A binder at this site on a DUF2505 family protein had to cover hydrophobic patches interspersed with acidic and basic side chains, across strands, loops and helices. Burying the former risked stripping water from the latter without supplying a polar partner.

Target sequence: MKIPSITFKAPEPELKVIKSVTVYISEKHSEMIIAPISKEPKDSYHYEQKDCEIIDLTSSTEIIGEAIKRNFNKFDIKEKKEGMGKKSDWPALKVSKEKSGRGFEEKYRRISIRGITDRNSTLKIETVMNLPIGIELTSTISAHCEPSELGNRILKIYRSEITERK

Starting nanobody (VHH): QVQLQESGGGLVQAGGSLRLSCAASGSNFIFWYMGWYRQAPGKQRELVAVIELSRIDYADSVKGRFTISRDNAKNTVYLQMDSLRPEDTAVYYCNAGSYYYYGGGYWGQGTQVTVSS

Residues were numbered sequentially along each chain, not by an antibody scheme. All structures and binding outcomes were computed, with no measured affinities behind them. Each design changed the nanobody baseline, the best sequence up to that point, and was compared with it.

W32→K/D57→T was predicted to be very harmful. In CDR1, W32 had lain against target R110, S112, T127 and V128, while CDR2 residue D57 met target S44. No reliable pose emerged. Replacing an aromatic ring with a positive charge beside an arginine was a plausible cause, though the changes were not separated.

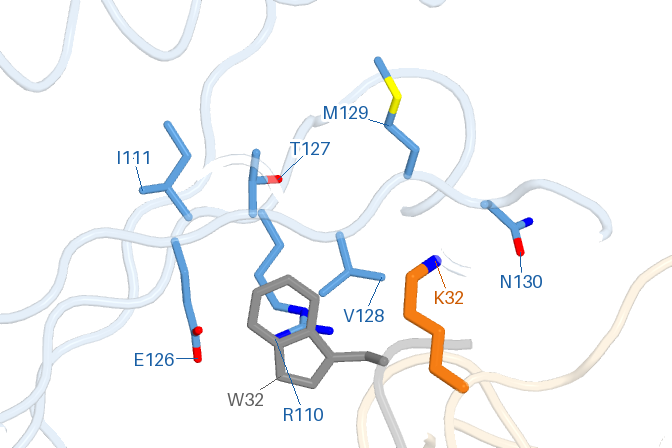
W32→K near target R110, T127 and V128, with the old side chain gray, the new one orange and target residues blue. Dashes in these pictures mark polar contacts in a single prediction; a bond that most other predictions lack is treated as absent in the text.

I30→H/Y99→R was predicted to weaken binding greatly. CDR1 residue I30 had fitted against target V128, G134 and I135, with a backbone hydrogen bond to N130; histidine met only V128 and L131. In CDR3, arginine kept Y99's contact with target W90 but lost its hydrogen bond to the E48 backbone. Both positions seemed poorly served by more polar replacements.

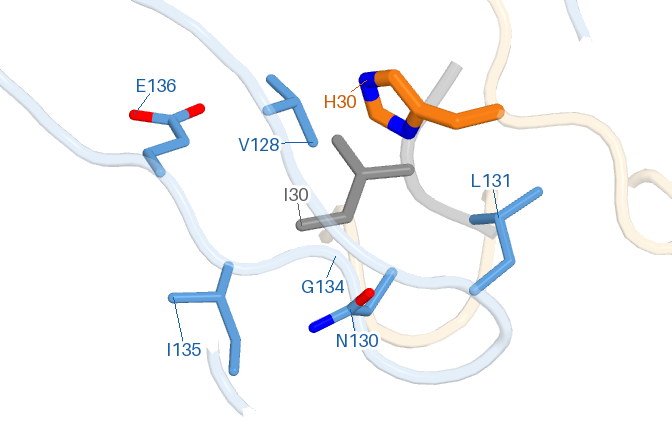
I30→H beside target V128, N130 and L131.

N28→Q/I30→Y was expected to hurt. In CDR1, Q28 only grazed target P132, losing the backbone hydrogen bond to G134. Y30 retained target V128 and G134 but not I135 or the N130 bond, suggesting that a ring fitted less well than isoleucine.

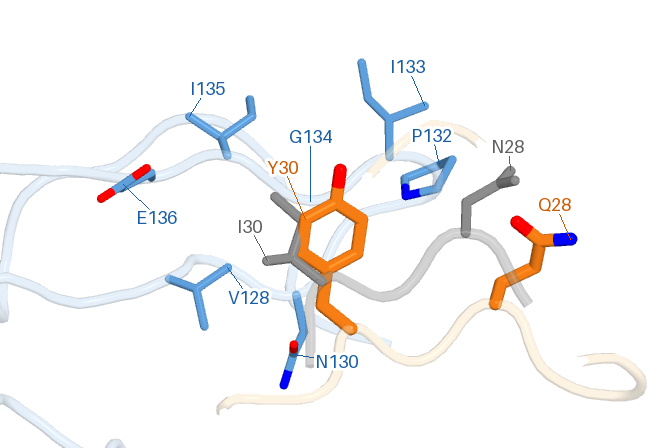
N28→Q/I30→Y near target V128, P132 and G134.

Y58→D/Y102→L was predicted to be harmless, without gain. CDR2 position 58 gave up a marginal contact with target S44, and CDR3 position 102 went from no stable contact to brushing target G85 and K86. Neither appeared to contribute much, and the baseline stayed.

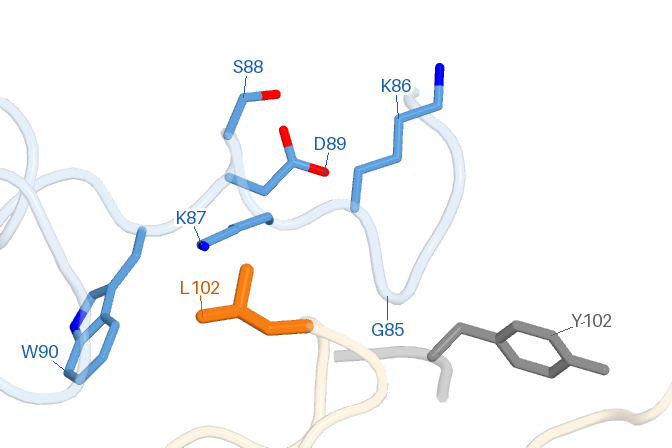
Y102→L near target G85 and K86, with the old binder laid onto the new pose.

For S54→A/S98→R, the predicted effect was strongly negative. CDR2 residue S54 had hydrogen-bonded to target E126, and CDR3 residue S98 to target E105 and, through its backbone, R110. The new pose was uncertain. Alanine removed a hydroxyl, and arginine may have been repelled by R110 despite the nearby glutamate.

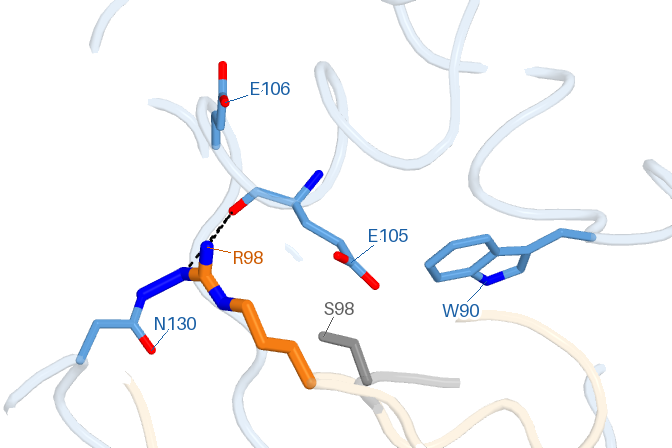
S98→R near target W90 and E105.

I30→R/S98→P was expected to hurt badly. The pose moved, leaving R30 barely reaching target G134 and P98 only skimming target E105 and R110. Neighboring CDR1 contacts also disappeared. Charge probably suited the hydrophobic patch poorly, while proline could donate no hydrogen bond.

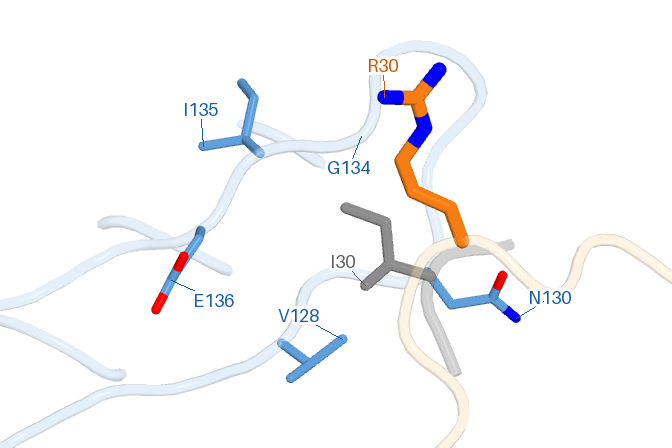
I30→R near target V128, G134 and I135.

L53→K/S98→F had a neutral predicted effect and was not kept. In CDR2, lysine preserved leucine's packing on target E126 and V128 and formed a salt bridge with E136. F98 lost the hydrogen bond to target E105 but still lay against it and kept the backbone bond to R110. Gains and losses may have cancelled.

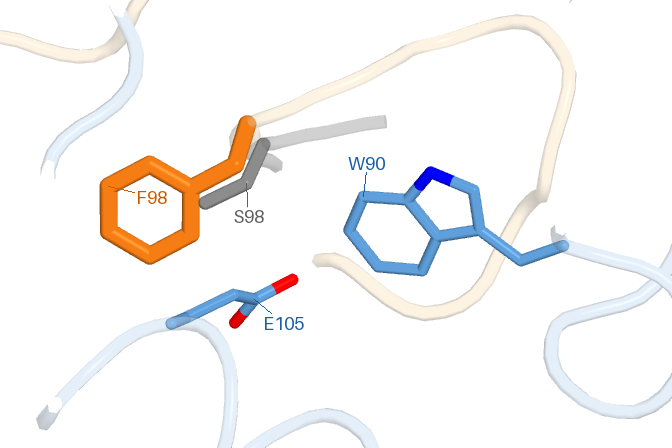
S98→F beside target W90 and E105.

R55→D/S98→Y was predicted to weaken binding. CDR2 residue R55 had hydrogen-bonded to target H46 and the S44 backbone while lying close to the like charge of R114. Aspartate formed a salt bridge with R114 but surrendered those bonds and the packing. Because Y98 made the same contacts as the tolerated F98, D55 was the likelier liability.

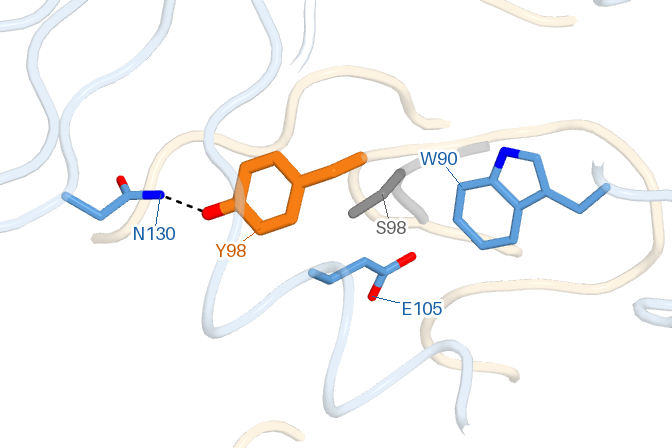
S98→Y near target W90, E105 and N130.

L53→S/S98→R was predicted to be highly harmful. No dependable pose was found. Serine was probably too short to replace leucine against target V128, but R98 had now appeared in both this and an earlier design without a clear pose, making it suspect too.

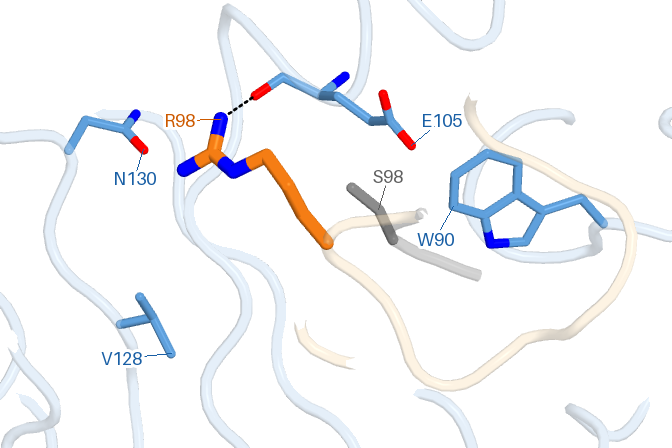
S98→R near target W90, E105 and V128.

Y99→W/Y100→G was predicted to strengthen binding and became the baseline. W99 exchanged tyrosine's contacts with target E48 for packing on G101 and R102, stayed against W90, and hydrogen-bonded to E105 and, through its backbone, R110. G100 gave up packing on target Y45 and made only glancing contacts. The larger indole apparently suited this helical surface, and glycine may have given it room.

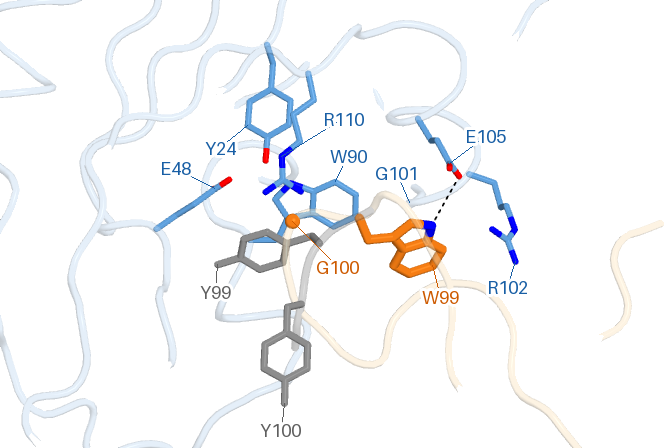
Y99→W/Y100→G among target E48, W90, E105 and R110.

W32→F/G100→Y was expected neither to help nor to hurt, so the baseline stood. In a shifted pose, F32 kept target R110 and S112 but lost T127 and V128. Y100 hydrogen-bonded to the target H46 backbone, while binder W99 lost its bond to E105. Glycine thus seemed dispensable, unless F32 compensated for its removal.

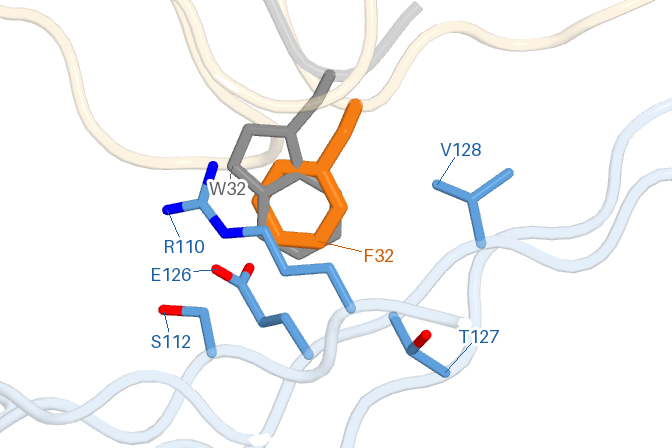
W32→F near target R110, S112, T127 and V128.

The predicted effect of I30→M/L53→Y was sharply negative. M30 moved toward target P132 and I133, abandoning V128 and the N130 bond. Y53 kept target V128 and E136 but lost E126. Even a hydrophobic replacement did not reproduce isoleucine's contacts, suggesting that shape mattered, although Y53 may have contributed.

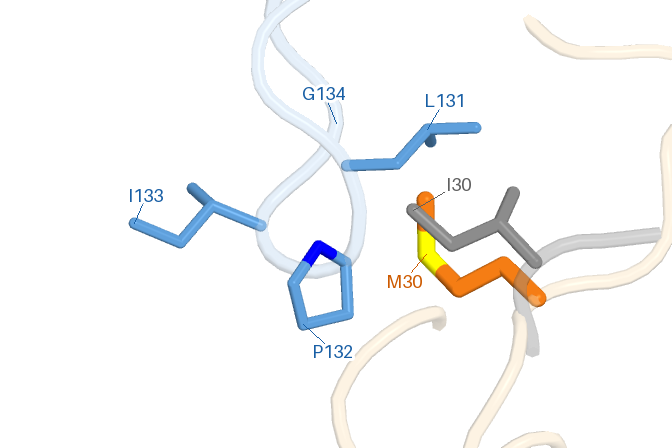
I30→M near target P132, I133 and G134, with the old binder laid onto the new pose.

W32→F/S98→N was predicted to be helpful, and both changes were carried forward. F32 again rested on only target R110 and S112. In the baseline, S98 had merely packed against target E105, whereas the longer asparagine hydrogen-bonded to it. That bond was a plausible source of the gain, but neither change was tested alone.

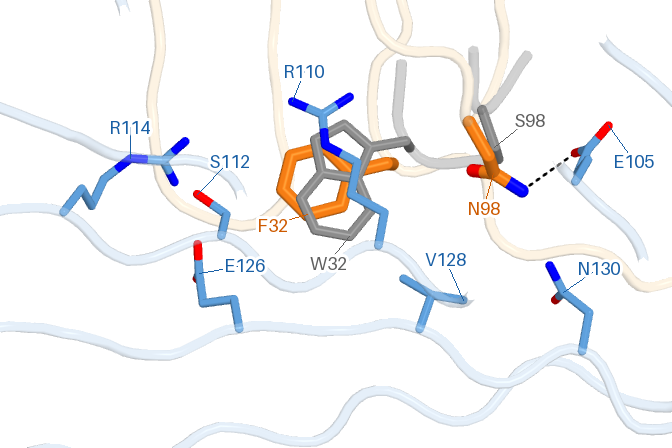
W32→F/S98→N near target E105, R110 and S112.

Y33→H/R55→F was expected to help and entered the baseline. CDR1 position 33 only brushed target R110 before and after. F55 gave up the hydrogen bond to target H46 and settled against I18 and R114, while binder F32 traded S112 for T127 and V128. Replacing charge repulsion with an aromatic face beside arginine offered a likely explanation, though H33 could not be excluded.

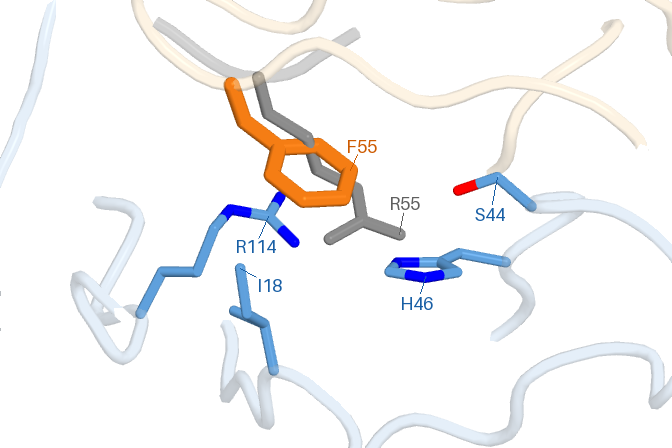
R55→F among target I18, H46 and R114.

F55→W/A59→Y was predicted to weaken binding substantially. W55 left target I18 for S44 and H46 while retaining R114. In CDR2, Y59 lost alanine's contact with target D43. The pose shifted and binder I30 lost its bond to target N130, suggesting that the added bulk at one or both positions displaced the nanobody.

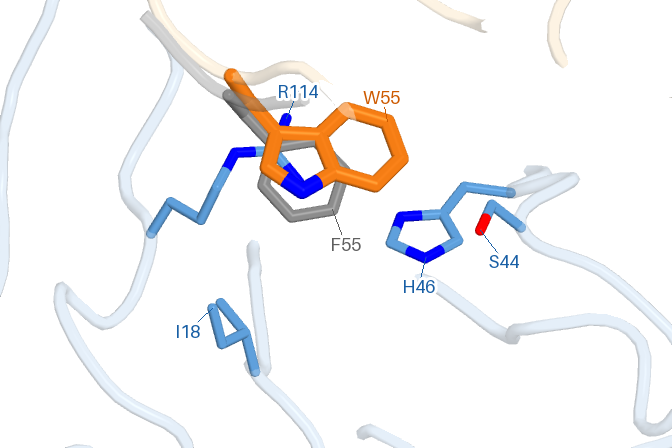
F55→W among target I18, S44, H46 and R114.

The best design combined W32→F/Y33→H/R55→F/S98→N/Y99→W/Y100→G. It had a confidently modelled interface and was predicted to bind far better than the start.

Final sequence: QVQLQESGGGLVQAGGSLRLSCAASGSNFIFFHMGWYRQAPGKQRELVAVIELSFIDYADSVKGRFTISRDNAKNTVYLQMDSLRPEDTAVYYCNAGNWGYYGGGYWGQGTQVTVSS

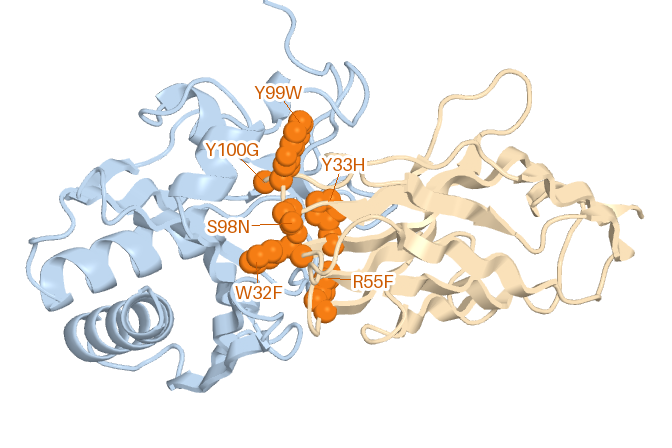
The final complex, with the target pale blue, the binder pale orange and side chains differing from the start as orange spheres.

Overall, the predictions favored branched, hydrophobic I30 against target V128, an aromatic residue at 32 against R110, F55 between I18 and R114, and W99 against W90 and the helix bearing E105. Leucine or lysine at binder position 53 supplied a chain to pack on target V128. Binder position 98 tolerated phenylalanine, but the best design carried small, polar asparagine, although its E105 bond was not evident in the final model.

Unchanged binder residues completed the modelled interface: E52 paired with target R110 and R114, S54 with K124 and E126, and framework R70 with E136, while Y101 and Y102 lay against the target loops around G85 and Y45. With the caveat that changes came in pairs, the predictions argued against replacing binder I30, placing lysine at 32, arginine or proline at 98 or aspartate at 55, and enlarging 55 and 59 together.